The starting design was a 65-residue minibinder whose two helices lay against rabbit gastrotropin, an intracellular carrier of bile acids.

Target sequence: AFTGKFEMESEKNYDEFMKLLGLPSDVVEKSRNIKIVTEIKQDGQDFTWSHHYSGGQIMTNKFTIGKESEIQTFGGKKFKAVVNMEGGKVVANFPNYQHTSEIKGDKLVEVSSIGGVTYERVSKRLA

Starting sequence: HEEEEEESEEEEREARLIMLLIKLMIVEPIMFSLRANGDVDPEVLEKIERFWRRLMREIDALEAQ

In silico complex, binder last:
Amino acid sequence: AFTGKFEMESEKNYDEFMKLLGLPSDVVEKSRNIKIVTEIKQDGQDFTWSHHYSGGQIMTNKFTIGKESEIQTFGGKKFKAVVNMEGGKVVANFPNYQHTSEIKGDKLVEVSSIGGVTYERVSKRLA
Amino acid sequence: HEEEEEESEEEEREARLIMLLIKLMIVEPIMFSLRANGDVDPEVLEKIERFWRRLMREIDALEAQ
């Protein structure tokens, strides 16, 4: 199960991925290794997925596998998404963007792809 | 009728909106983390904040259509 609290310990391809988004190089360099704690509560197909950021901000989103759910940003922007479970991975597909999450051993592995450029984040379980 | 928009044009607009929202979801945590870090150069903070404002303006424009 995905239930747990995880702190990012490593990432791959951060620079290329963020530059693809359009971030200036100095912003990318100064933002590497920002600590993100991810807290997940899974109850069957229902997920509560929370991100805790270093400024004390917490963003929580809830979704149910296979059903349209409303996702929101910090700024209050909202959009609809369908999150699926595929081979033990939580998968969100959008036009030109994919996010997958899976538990490998004691770690949360997240992969984000835009236009074939892939970013990987590995988070260790805190408890 | 030429007054009617094609469904494919609406799908393209929605796809652009979704990509902007995904970018916003990625950028906002970065901005907040850098803002909370007292050691970050003000010029770097201005750059990420300007990028965030651009995303917000583009999203607002698409949502107003």

The binder's first helix supplied most of the interface, setting mainly nonpolar side chains against target residues including M18, Y53, F74, F79 and F94. Its second helix ran past target G22 to K30 and formed salt bridges with target D26 and K77. All structures and binding effects described here were computed, not measured. Each trial began from the parent sequence, the best design found up to that point, and mutated positions always refer to the binder.

Trial 1 changed I to D at position 18, which lay against target F94, and S to T at position 33, which touched target I34 and hydrogen-bonded to S54. Per the model, the pair probably left recognition of the target intact, and the parent sequence was retained. The aspartate still met F94, and the threonine kept I34 but lost the hydrogen bond, suggesting that this bond was dispensable.

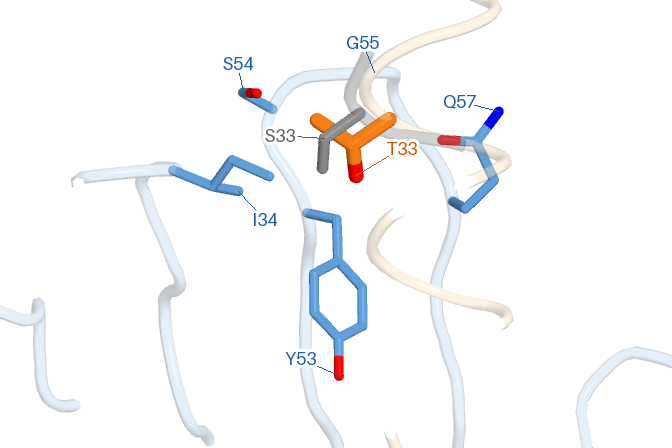
S to T at position 33 beside target I34, S54 and Q57, with the old side chain in gray, the new one in orange and target residues in blue. Here and below, any dashes link polar atoms that lie close in one sampled model; the discussion ignores those that don't recur across predictions.

Trial 2 combined I to M at position 30, which contacted target M18, with F to Y at position 51, which rested on target G22 and L23. The variant's predicted affinity probably stayed level with the parent's, and it was set aside. The methionine reached additionally to target Y14, L23 and S31, and the tyrosine hydrogen-bonded to the backbone of target L21. These extra contacts brought no evident benefit.

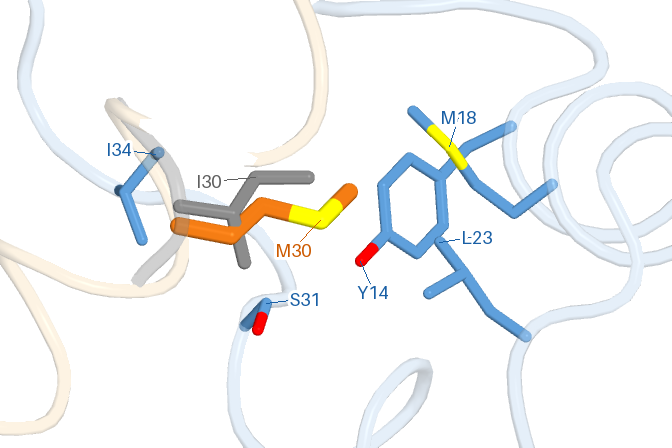
I to M at position 30 among target Y14, M18, L23 and S31.

Trial 3 replaced the same ring over target G22 and L23, changing F to D at position 51. With this mutation, the predicted affinity of the binder for the target fell, so the phenylalanine stayed. The aspartate only grazed target G22, L23 and P24. A short, charged side chain probably could not cover this nonpolar loop as either aromatic ring had.

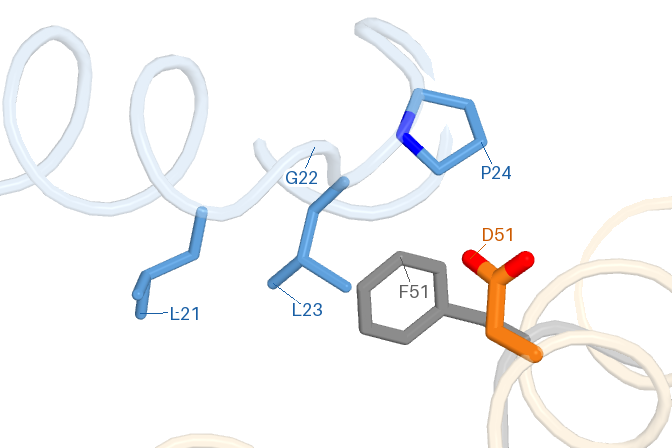
F to D at position 51 beside target G22, L23 and P24.

Trial 4 changed E to L at position 4, S to T at position 33, L to F at position 34 and W to R at position 52. The serine had contacted target I34 and S54, and the leucine target K30 and S31; the other two had no stable contact. Per the model, the set probably enhanced recognition slightly, and it became the parent sequence. Binder F34 added target I34 to the leucine's contacts, T33 hydrogen-bonded to target Q57, R52 brushed target G75, and L4 remained free. Fuller packing by the ring may have helped, although no trial isolated it.

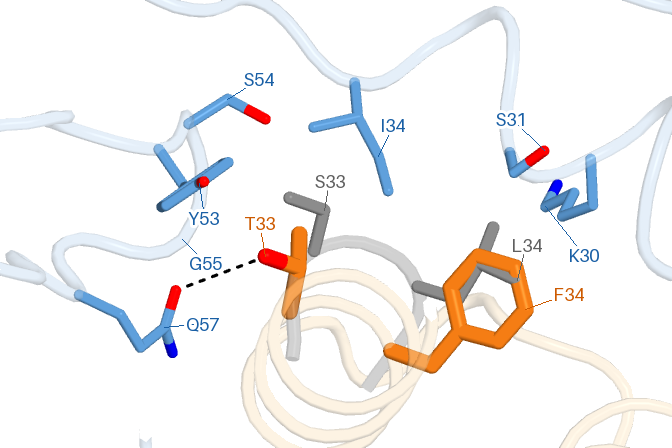
L to F at position 34 and S to T at position 33 near target K30, S31, I34 and Q57.

Trial 5 changed M to S at position 25, which lay on target I71, T73 and F79, and E to Q at position 28, which hydrogen-bonded to target T73 and the backbone of F74 and G75. The variant's computed affinity probably matched the parent's, and neither mutation was kept. The serine touched only T73, and the glutamine retained only the bond to F74. The lost interactions apparently contributed little on balance.

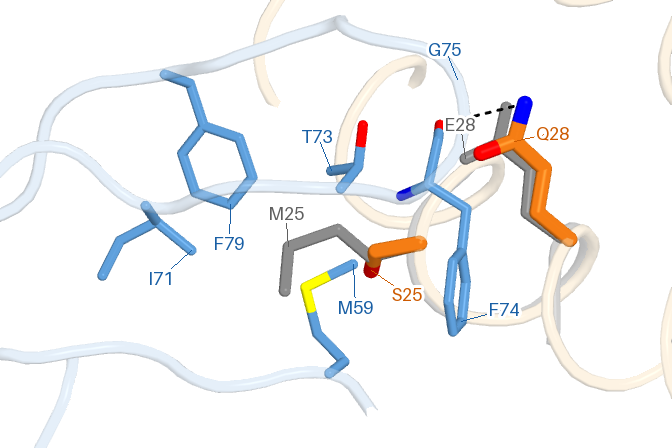
E to Q at position 28 and M to S at position 25 near target I71, T73, F74 and G75.

Trial 6 changed A to I at position 15, opposite target P95. With this mutation, the modelled affinity stayed where it was, and the parent sequence stood. The isoleucine likewise touched only P95, so its extra bulk probably found little more surface to bury.

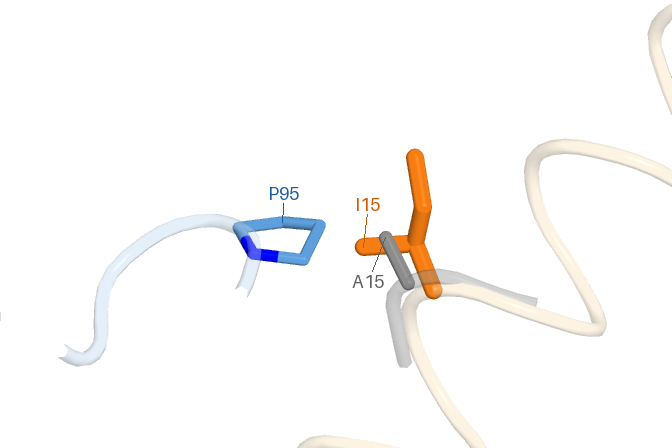
A to I at position 15 beside target P95.

Trial 7 changed F to L at position 32, T to Y at position 33, V to T at position 44 and E to R at position 46. On the target, the phenylalanine had touched Q57 and F74, the threonine I34 and Q57, the valine D26 and V27, and the glutamate nothing consistently. Per the model, recognition was probably unaffected, and the set was dropped. Binder L32 kept its neighbours and added target Y53, Y33 met target I34 and S54, T44 met target V27 and K30, and R46 stayed clear. Leucine thus seemed an adequate substitute for the ring at position 32.

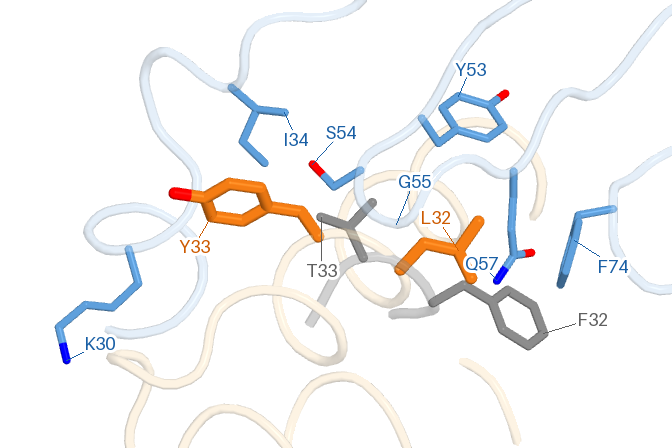
T to Y at position 33 and F to L at position 32 near target I34, Y53, S54, Q57 and F74.

Trial 8 changed L to D at position 21, L to E at position 24, M to W at position 25 and T to Q at position 33. The first three had together covered target I71, T73, K77 and F79, while the threonine met target I34 and Q57. The variant's predicted affinity probably sank below the parent's, and it was rejected. Binder D21 formed a salt bridge with target K77, W25 reached target M59 and Q33 gained hydrogen bonds to target S54, but E24 scarcely reached T73. Burying carboxylates in place of leucines may have cost more in lost hydration than the new bonds repaid, though the bulky tryptophan could also have contributed.

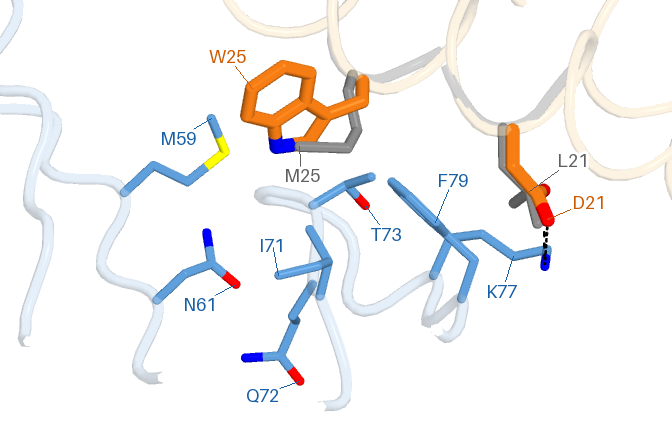
M to W at position 25 and L to D at position 21 near target M59, T73, K77 and F79.

Trial 9 paired I to D at position 18, against target F94, with F to L at position 32, against target Q57 and F74. With both mutations, the expected affinity held steady, and the parent was unchanged. Each new residue kept those partners, and binder L32 preserved a backbone hydrogen bond to Q57. Neither site appeared to need its original side chain.

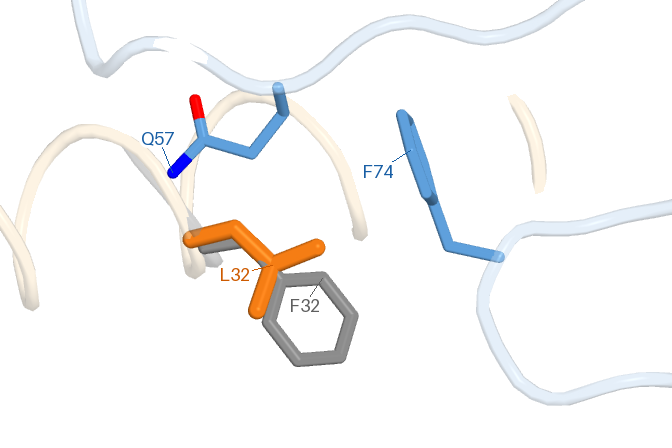
F to L at position 32 beside target Q57 and F74.

Trial 10 changed L to Y at position 21, F to L at position 32, T to Y at position 33 and K to H at position 47. The leucine had touched target K77 and F79, the middle pair target I34, Q57 and F74, and the lysine target P24, V27 and, through a salt bridge, D26. Per the model, the mutations probably left recognition intact, and none was adopted. Binder Y21 and L32 kept their packing partners, Y33 lay on target I34 and S54, and H47 hydrogen-bonded to D26. Broadly similar contacts may explain the tolerance.

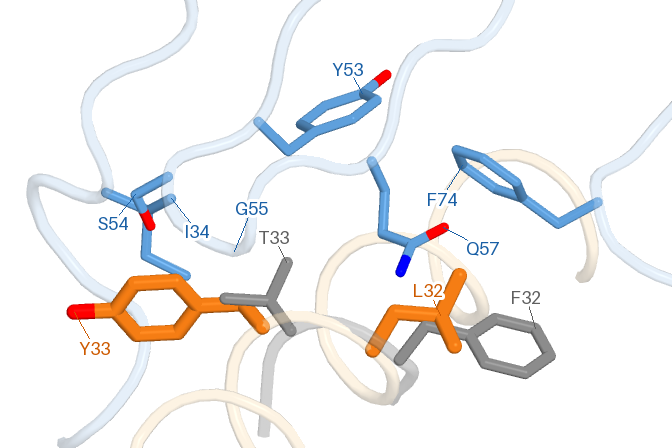
T to Y at position 33 and F to L at position 32 near target I34, S54, Q57 and F74.

Trial 11 changed M to S at position 25, F to L at position 32, V to T at position 44 and F to Y at position 51. Their target partners had been, respectively, I71, T73 and F79; Q57 and F74; D26 and V27; and G22 and L23. The variant's predicted affinity probably rose slightly above the parent's, and all four were carried forward. Binder T44 hydrogen-bonded to target D26 and Y51 to the backbone of target L21, while L32 kept its contacts and S25 nearly left the interface. The hydroxyls at positions 44 and 51 plausibly added bonds while preserving packing. However, each mutation had already appeared in a neutral combination, so none could be credited alone.

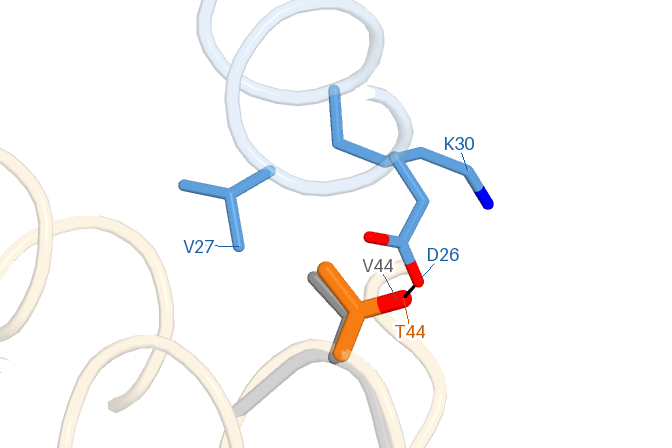
V to T at position 44 beside target D26, V27 and K30.

Trial 12 changed D to P at position 41, in the loop between the binder's helices, where the aspartate formed a salt bridge with target K30. With this mutation, the predicted affinity rose slightly, giving a new parent sequence. The proline rested against K30 without the charge pair. It may have stiffened the loop in a suitable shape, an effect that contacts alone could not establish.

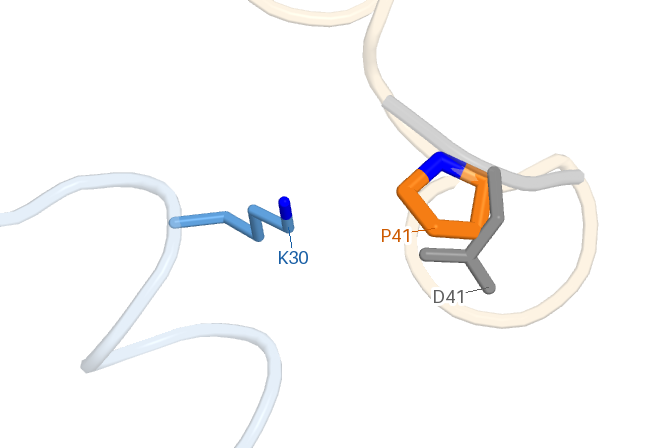
D to P at position 41 beside target K30.

Trial 13 changed only K to H at position 47, where the lysine touched target P24 and paired with D26. Per the model, recognition probably remained as before, and the lysine was kept. The histidine lost P24 but hydrogen-bonded to D26, suggesting that a polar partner served about as well as a salt bridge.

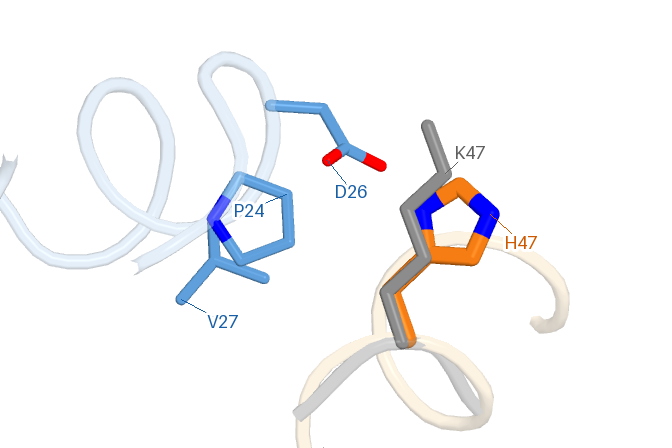
K to H at position 47 near target P24, D26 and V27.

Trial 14 changed P to F at position 29, a first-helix residue seated against target Y53 and F74. The variant's predicted affinity probably sank far below the parent's, and it was discarded. The ring kept Y53 and reached target I34 and I36 but left F74, while binder L24 and E28 both lost contact with target T73. Proline tends to bend a helix, so its replacement by a large ring may have disturbed the fit of the whole segment.

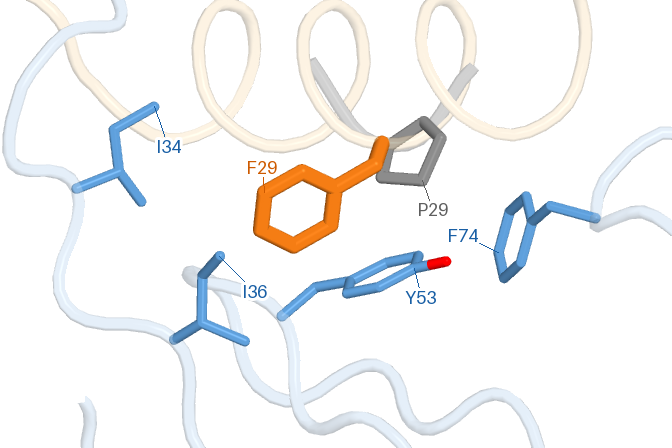
P to F at position 29 among target I34, I36, Y53 and F74.

Trial 15 changed I to V at position 18, L to Y at position 21, S to D at position 25 and N to D at position 37. The isoleucine had touched target F79 and F94, and the leucine target K77 and F79; the serine grazed target T73, and the loop asparagine had no lasting contact. With these mutations, the computed affinity fell slightly, and the parent stood. Binder V18 kept its partners, Y21 added target K78, D25 lay on T73 and D37 remained free. Binder L24 and E28 again lost interactions with T73, perhaps disturbed by the nearby aspartate, although the cause was not isolated.

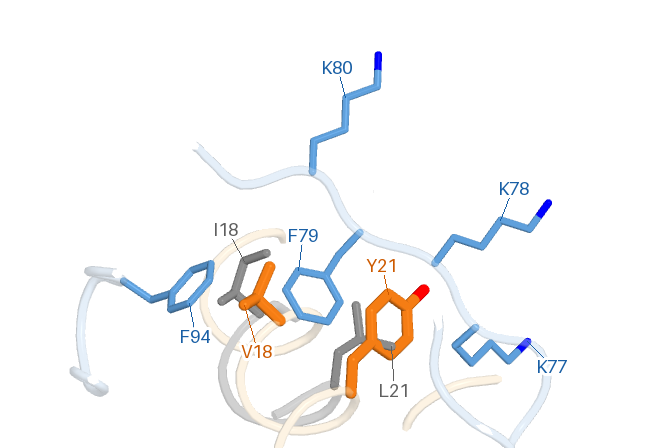
L to Y at position 21 and I to V at position 18 near target K77, K78, F79 and F94.

Trial 16 changed I to D at position 18, against target F79 and F94, and L to Y at position 21, against target K77 and F79. Per the model, the pair probably enhanced recognition slightly, and both were adopted. The aspartate kept only F94, and the tyrosine retained both of the leucine's partners. An aromatic ring may suit F79, and a negative charge the lysine-rich surroundings, but both mutations had appeared in variants that gained nothing, and the contacts did not explain the difference.

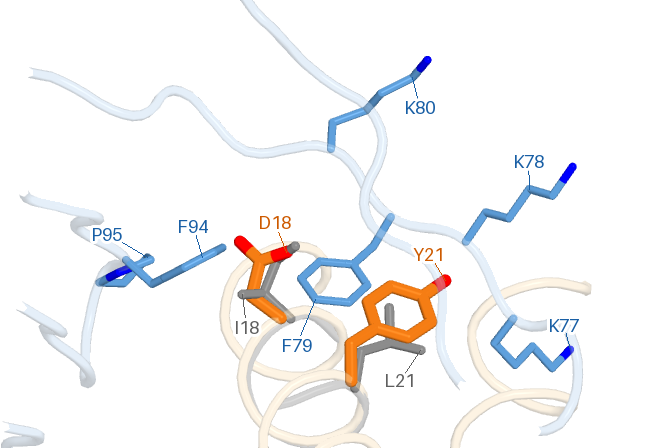
L to Y at position 21 and I to D at position 18 near target K77, F79 and F94.

This variant was the best overall. Although each accepted step was slight, it was predicted to bind far better than the starting design, with moderate confidence in the modelled interface.

Final sequence: HEELEEESEEEEREARLDMLYIKLSIVEPIMLTFRANGDVPPETLEKIERYRRRLMREIDALEAQ

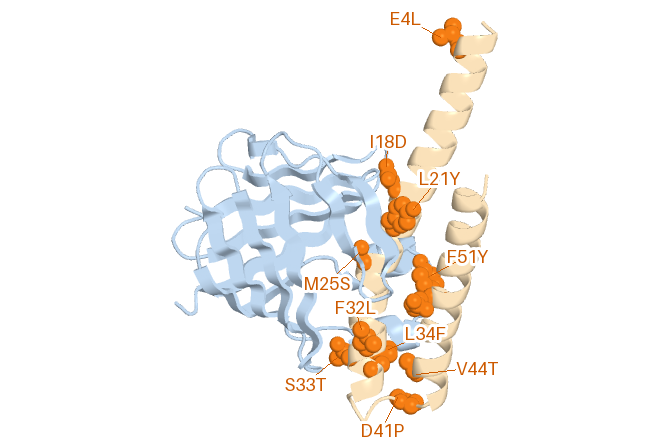
The final complex, with the target in pale blue, the binder in pale orange and side chains that differ from the start as orange spheres.

Taken together, the predictions favored a largely nonpolar first helix, with proline at position 29 against target Y53 and F74, leucine or tyrosine at 21 over target K77 and F79, and leucine at 24 beside target T73. Phenylalanine at 34 and threonine at 44 were favored within combinations, and proline at 41 on its own. Position 51 called for an aromatic ring over target G22 and L23, while 47 accepted lysine or histidine as a partner for target D26. Binder I22, I26 and I48 supplied further nonpolar packing, and D60 and E63 paired with target K77, though none of these was varied. Positions 15, 18, 32 and 33 were permissive, and 25 could shrink to serine. The predictions argued most strongly against a bulky ring at 29, plainly against aspartate at 51, and less certainly against acidic residues at 21, 24 and 25, even where these made new contacts.